Side-chain swaps in a nanobody against a DUF4936 family protein

The target was a DUF4936 family protein from Betaproteobacteria.

Target sequence: MHPGRRRLFIYYRVDAARAQDALVEVGRMQAALCAHHAGLLAELLRRPGSTDSEVTVMETYMLDAPYGIDERLQAEIEDAAAQALAGWLCGARHVEVFEPCA

Starting nanobody, numbered sequentially along the chain: QVQLQESGGGLVQAGGSLRLSCVASGRSSSTDLIVWFRQAPGKERKFVAAIILGETYYAESVKGRFTISRDNAKNTVHLQMNSLKPEDTAVYYCHSQDLLNIESYWGKGTQVTVSS

Predicted starting complex, target first:
């Protein structure tokens, strides 16, 4: 049986007034990660209907490899995010791991 | 509302060159993250190159052969593709991430076919 492909779904809130500066750093981080890791695909999404004070953001990561994003790459992504988002978050950064059904 | 239009694709022999363009109509900013992706039939989209604030990023498979550049005055991003290989055959998509409004836009894609 083929092991499931691990994908990352990471969400958090940022202050709406500072969101552009924070998300430029996320964009740089994602571009650098994708350039370094062949087959890595990253996206940046937002929850519709964010408040005037906060924006809820989701980063997604998928890797074209048998196991998807393994724990080593996940740790690298989280370390890169800690550097990129230092001081920008409202609350916690939530990391969820999912696999495709079937 | 931003619309993206790719052009410059076509058929070329291995070792040849093509220059893709992505023209944005509507709002555009140097803080937008612009990414070229490519997708071969039946495969996942793959990152090719990105530009943000004048900084450029390249997938290892294209580094040294492809160059991304941006002309802010014309709201245009270019991908110069040299030393093309059959493995570069794909539909190339331009993707713009507006980091101010947290919105993104896709172009319709342009076909690049590299014959051996």
């Amino acid at each position: 049986m083929h092991p499931g492909r691990r994908r990352l779904f990471i969400y958090y809130r940022v202050d709406a007034a500072r969101a552009q500066d924070a998300l430029v750093e996320v964009g740089r981080m994602q571009a650098a990660l994708c350039a370094h890791h062949a087959g890595l695909l990253a996206e940046l999404l937002r929850r519709p209907g964010s408040t005037d004070s906060e924006v809820t953001v989701m980063e997604t990561y998928m890797l074209d490899a048998p196991y998807g994003i393994d724990e080593r790459l996940q740790a690298e992504i989280e370390d890169a995010a800690a550097q990129a988002l230092a001081g920008w978050l409202c609350g916690a950064r939530h990391v969820e791991v999912f696999e495709p059904c079937a | 509302q931003v619309q993206l239009q790719e052009s410059g694709g076509g058929l070329v022999q291995a070792g040849g060159s093509l220059r893709l363009s992505c023209v944005a109509s509507g709002r555009s900013s140097s803080t937008d993250l612009i990414v070229w992706f490519r997708q071969a039939p039946g495969k996942e989209r793959k990152f090719v190159a990105a530009i943000i604030l004048g900084e450029t990023y390249y997938a290892e498979s294209v580094k040294g052969r492809f160059t991304i550049s941006r002309d802010n005055a014309k709201n245009t991003v270019h991908l110069q593709m040299n030393s093309l290989k059959p493995e570069d055959t794909a539909v190339y998509y331009c993707h713009s991430q507006d980091l101010l409004n947290i919105e993104s836009y896709w172009g319709k894609g342009t076909q690049v076919t590299v014959s051996s």

All structures and binding outcomes described here were computed by a prediction model rather than measured.

1. The predicted outcome of T31V with L99I for engagement of the target was a large loss against the starting design, the first template. In CDR1, T31 had hydrogen-bonded to target Q20, and in CDR3, L99 had rested against target helix residues L23 and V24. The mutant could not be placed reliably. Valine lacks threonine's hydroxyl and isoleucine branches closer to the backbone than leucine, so either swap may have been responsible.

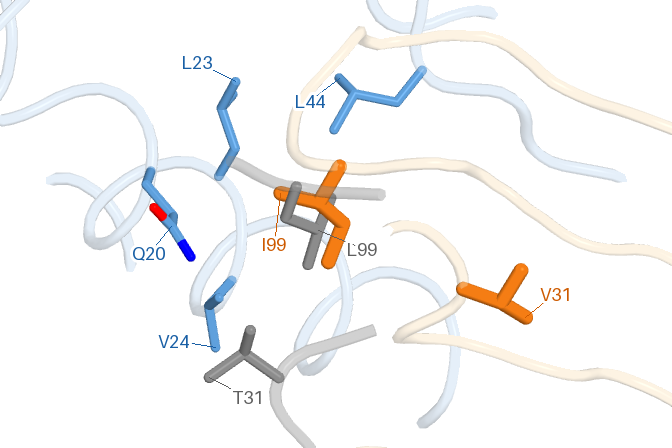
T31V and L99I near target Q20, L23, V24 and L44, with old side chains in gray, new ones in orange and target residues in blue. In every panel, a dashed line is a polar contact in that particular model; the discussion ignores those that don't recur across predictions.

2. For Q97D with I102M, both in CDR3, the predicted binding verdict was strongly unfavorable. Q97 had only grazed target L44, whereas I102 had lain against target L23, R46 and V55 and hydrogen-bonded to R46 through its backbone. No dependable pose emerged. A charge beside the nonpolar L44, or a longer, more flexible chain at 102, may have disturbed the fit.

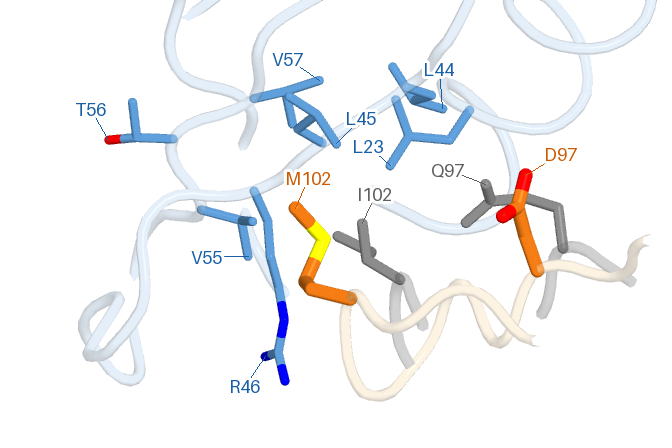
Q97D and I102M, overlaid on the template's pose, near target L23, L44, R46 and V55.

3. With L53Y and I102D, predicted binding weakened sharply. L53 in CDR2 had made only slight contact with target V24 and R28, and the mutant's position was uncertain. Although aspartate at 102 might have paired with target R46, it probably suited the nonpolar L23 and V55 poorly. The tyrosine's share in the loss was unknown.

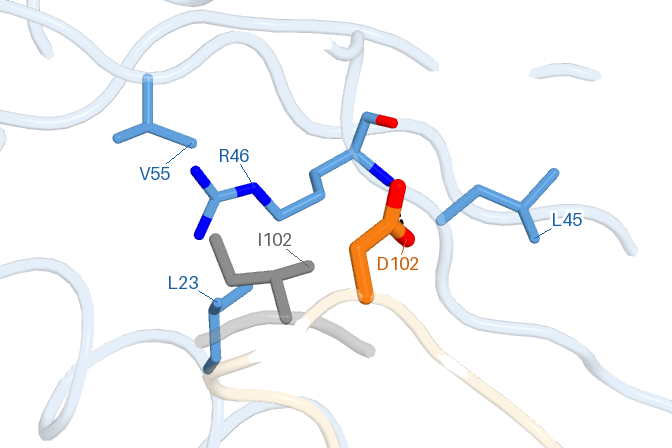
I102D near target L23, L45, R46 and V55.

4. The computed outcome of L33Q with I52L was a large loss. L33 in CDR1 had covered target G27, where the absence of a side chain exposes the helix backbone, and Q33 hydrogen-bonded to that backbone instead. In CDR2, residue 52 shifted from target V24 to G27 and R28 while binder L53 took up V24, and binder T31 lost its bond to target Q20. The new hydrogen bond apparently did not offset the other changes.

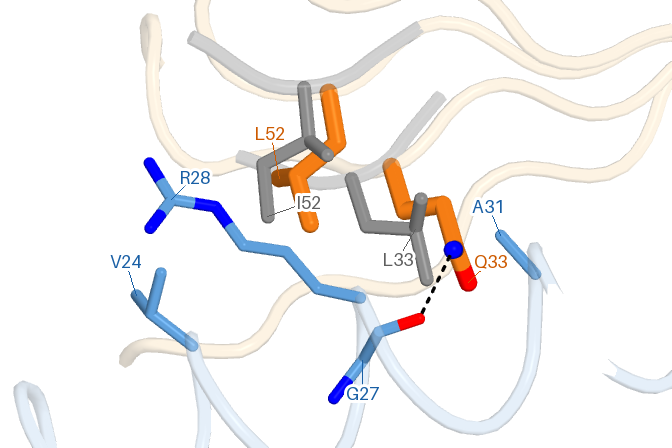
L33Q and I52L near target V24, G27, R28 and A31.

5. For A50S with I52N, the modelled verdict was heavily unfavorable. A50 in CDR2 had sat at the edge of contact with target A31, and I52 had leaned on target V24. The mutant had no trustworthy placement. Both swaps put polar groups by nonpolar parts of the helix, where shedding water was probably costly.

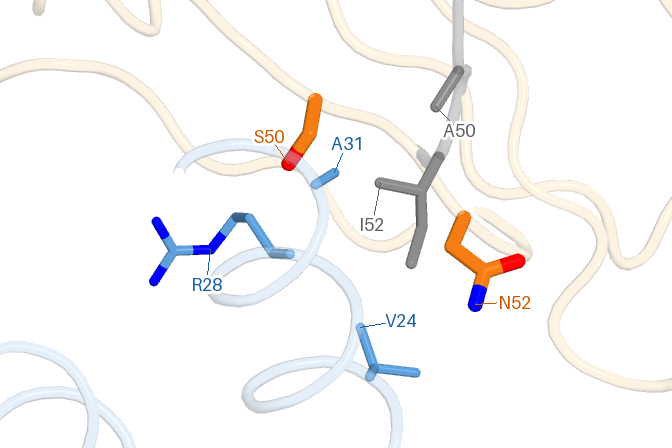
A50S and I52N near target V24, R28 and A31.

6. With L33N and N101Q, expected binding fell steeply. N101 in CDR3 had only brushed target R46, and the mutant's pose was unresolved. As in mutant 4, an amide replaced the leucine over target G27, which cast suspicion on position 33 without isolating it.

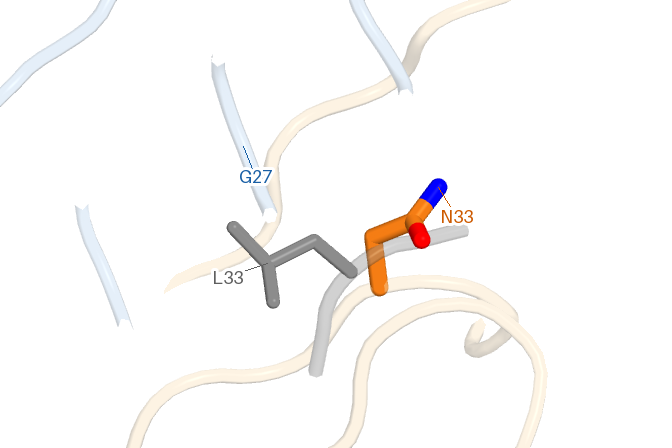
L33N near target G27.

7. The predicted outcome of Y57F with E103R was an improvement, and this mutant became the template. In CDR2, F57 kept the tyrosine's contacts with target A31 and A32, small nonpolar residues that should suit a ring without a hydroxyl. In CDR3, E103 had formed a salt bridge with target R46, while R103 found no stable partner. Binder I102 gained target L45 but lost V55 and its backbone bond to R46. These contacts did not explain the gain, and neither swap could be credited alone.

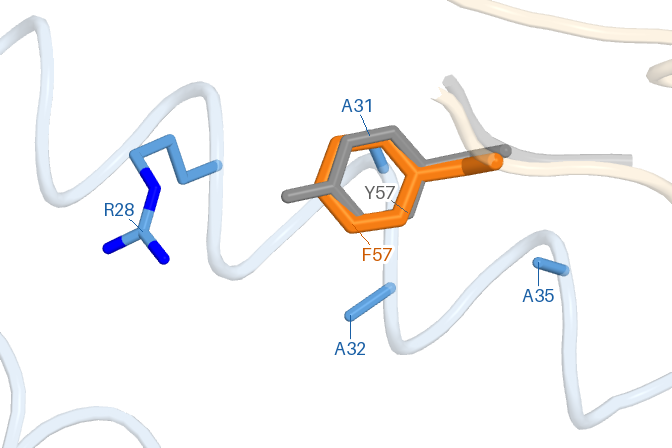
Y57F near target R28, A31, A32 and A35.

8. For I102V, the predicted verdict was neutral, and the template was retained. The isoleucine had contacted target L23, L45 and R46; the shorter valine kept L45 and R46 and exchanged L23 for L44. The site appeared to tolerate a smaller side chain that was still branched and nonpolar.

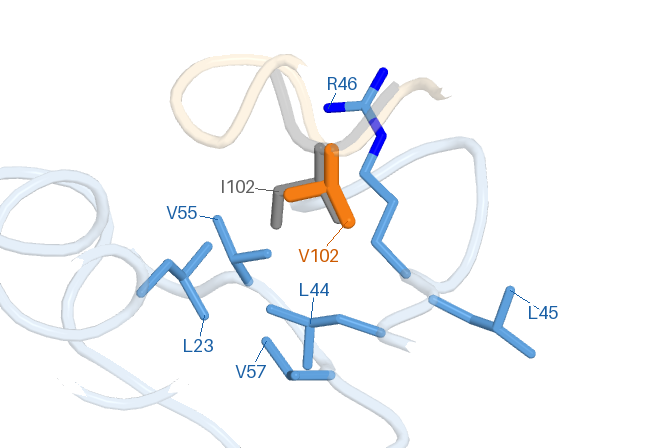
I102V near target L23, L44, L45 and R46.

9. With I52L and Q97M, predicted binding improved, and both swaps were carried into the template. I52 had by then touched target V24 and R28, and L52 kept only R28. Q97, which in the previous template hydrogen-bonded to the backbone of target L44, gave way to a methionine lying against that residue. Nonpolar contact may have served better there, although the swaps were not separated. The result also showed that leucine at 52 could be accommodated, pointing to L33Q as the likelier liability in mutant 4.

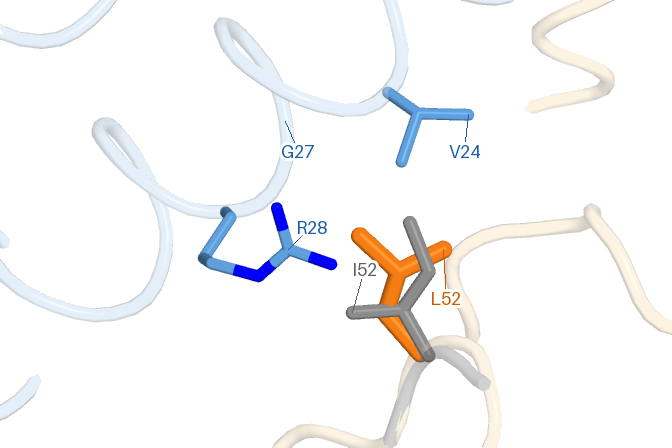
I52L near target V24, G27 and R28.

10. The modelled outcome of L52W with L53Q was a severe loss. L52 had rested on target R28, with L53 on the fringe of target V24 and R28. No reliable complex was obtained. Tryptophan may have been too bulky beside the helix, though glutamine also removed a neighboring nonpolar side chain.

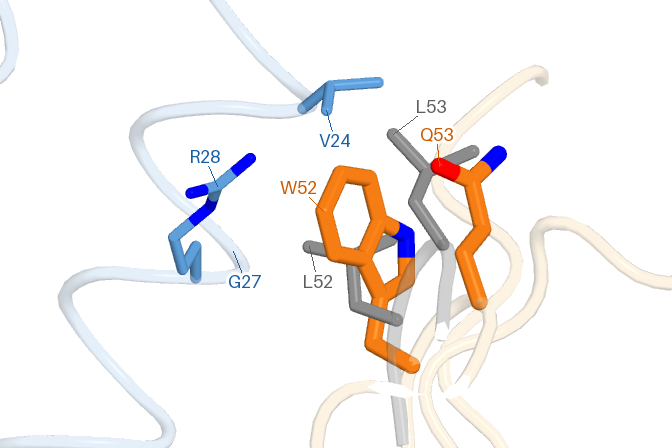
L52W and L53Q near target V24, G27 and R28.

11. For L33F with L99T, the computed verdict was strongly unfavorable. The two leucines had covered adjoining parts of the target helix, L33 at G27 and L99 at L23 and V24, and the mutant could not be docked with any certainty. A rigid ring may have crowded G27, or the small, polar threonine may have left L23 and V24 poorly covered.

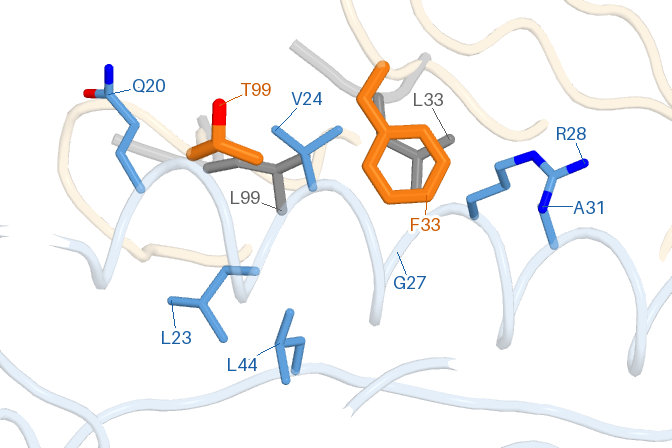
L33F and L99T near target L23, V24 and G27.

12. With A50F and L99K, predicted binding weakened greatly, and the pose was uncertain. A large ring replaced the alanine near target A31, and a charged chain replaced the leucine against target L23 and V24. Crowding at the first site and burial of charge at the second were both plausible causes.

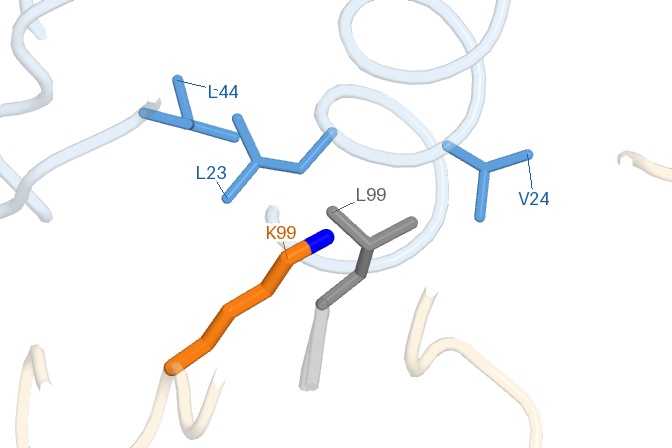
L99K, overlaid on the template's pose, near target L23, V24 and L44.

13. The predicted outcome of L99F for target engagement was an improvement, giving a new template. F99 kept the leucine's contacts with target L23 and V24 and also reached G27. Binder I102 regained target V55, while binder E55 and F57 lost side-chain packing with target R28, and M97 lost it with target L44. This swap was made alone, so the gain belonged to it, probably because the broad ring covered more of the nonpolar helix face.

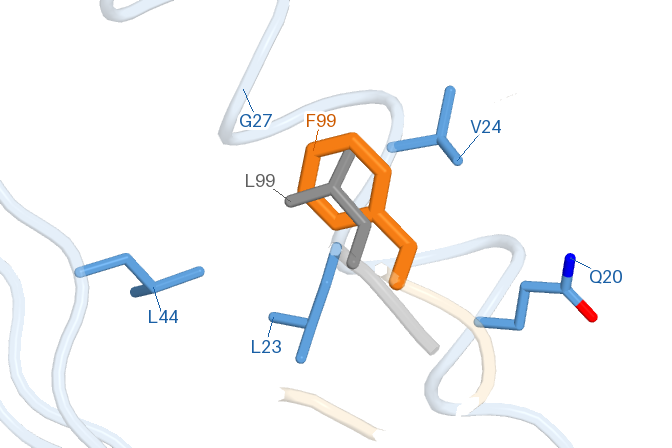
L99F near target L23, V24 and G27.

14. For A50F with L52D, the expected binding verdict was very unfavorable. A50 had lain near target A31 and L52 against target R28, and no credible pose was found for the mutant. Aspartate offered a complementary charge for R28 but removed nonpolar contact. A50F had also been present in mutant 12, so the ring may have contributed to both losses.

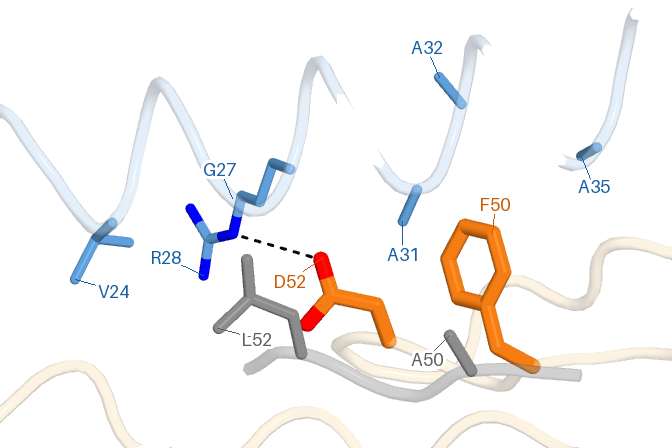
A50F and L52D near target V24, R28, A31 and A32.

15. With L33K, predicted binding weakened drastically. The nanobody adopted a different pose, in which K33 lay against target C34 and hydrogen-bonded to the backbone of target L40, rather than covering G27 as leucine had. This single swap suggested that the original interface could not house a long, charged side chain at 33.

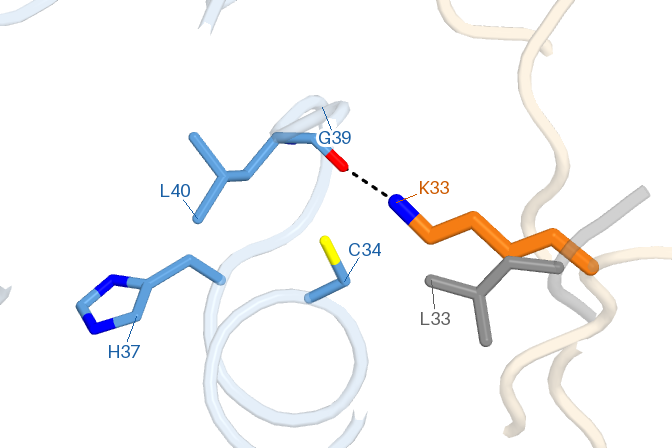
L33K, with the template overlaid on the mutant's pose, near target C34, H37, G39 and L40.

16. The computed outcome of A50I with E55D was a large loss. A50 had just reached target A31, and E55 in CDR2 had formed a salt bridge with target R28. The mutant's placement was unreliable. Isoleucine may have crowded the helix, and aspartate, though still negative, may have been too short to preserve the bridge.

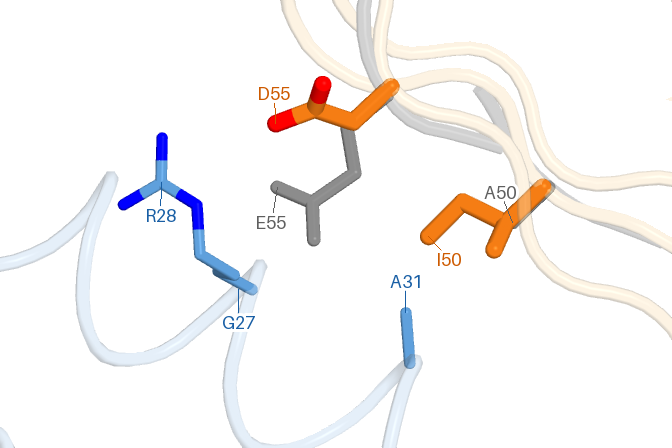
A50I and E55D, overlaid on the template's pose, near target G27, R28 and A31.

17. For L33R, the predicted verdict was strongly unfavorable. With arginine replacing the leucine on target G27, no convincing pose remained. Together with L33K, this supported the inference that the exposed helix backbone there was better matched by a compact, nonpolar side chain.

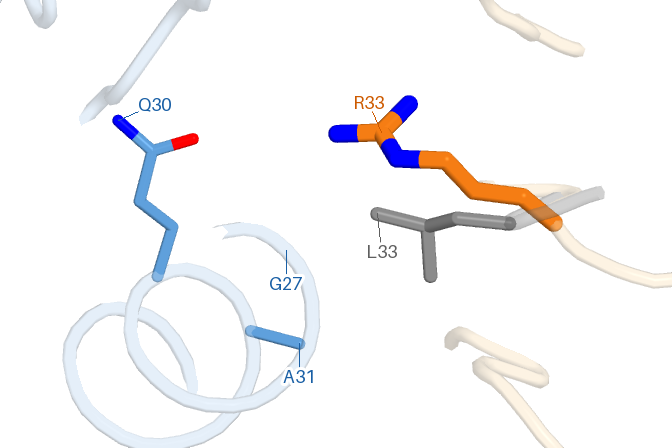
L33R, overlaid on the template's pose, near target G27, Q30 and A31.

The best design overall was mutant 13, which carried I52L, Y57F, Q97M, L99F and E103R. It was predicted to bind far better than the starting design, and its interface was modelled with confidence.

Final nanobody: QVQLQESGGGLVQAGGSLRLSCVASGRSSSTDLIVWFRQAPGKERKFVAAILLGETFYAESVKGRFTISRDNAKNTVHLQMNSLKPEDTAVYYCHSMDFLNIRSYWGKGTQVTVSS

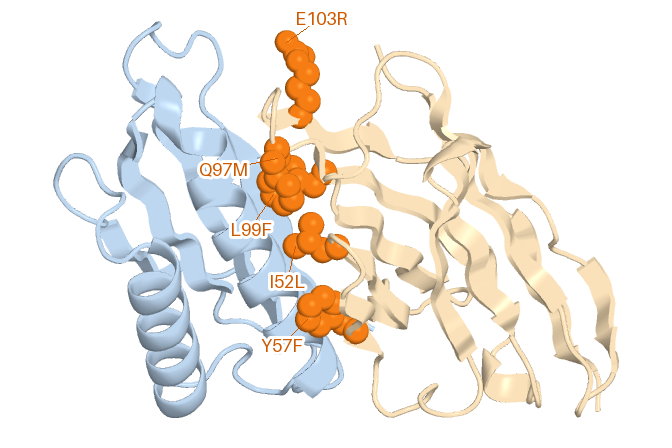
The whole final complex, with the target in pale blue, the nanobody in pale orange and side chains differing from the start as orange spheres.

The predictions favored mostly nonpolar coverage of the target helix from Q20 to A35. Binder L100 met target Q20, F99 spanned L23, V24 and G27, L33 covered G27, L52 lay against R28, F57 covered A31 and A32, and framework F47 met C34 and A35. The clearest preferences were an aromatic ring at 99 and leucine at 33. On the target strands, framework F37 contacted L41, and position 102 accepted isoleucine or valine beside R46. Salt bridges joined binder E55 to target R28 and framework K46 to target loop residue D64. A bridge to target R46 appeared dispensable, although binder R103 left a like charge near it and was never shown to help by itself.

The predictions argued most directly against lysine or arginine at binder position 33. Large predicted losses also accompanied amides or phenylalanine at 33, anything larger than alanine at 50, polar or very bulky residues at 52, isoleucine, threonine or lysine at 99, and methionine or aspartate at 102. Those swaps were all made in pairs, so the case for avoiding each was less certain.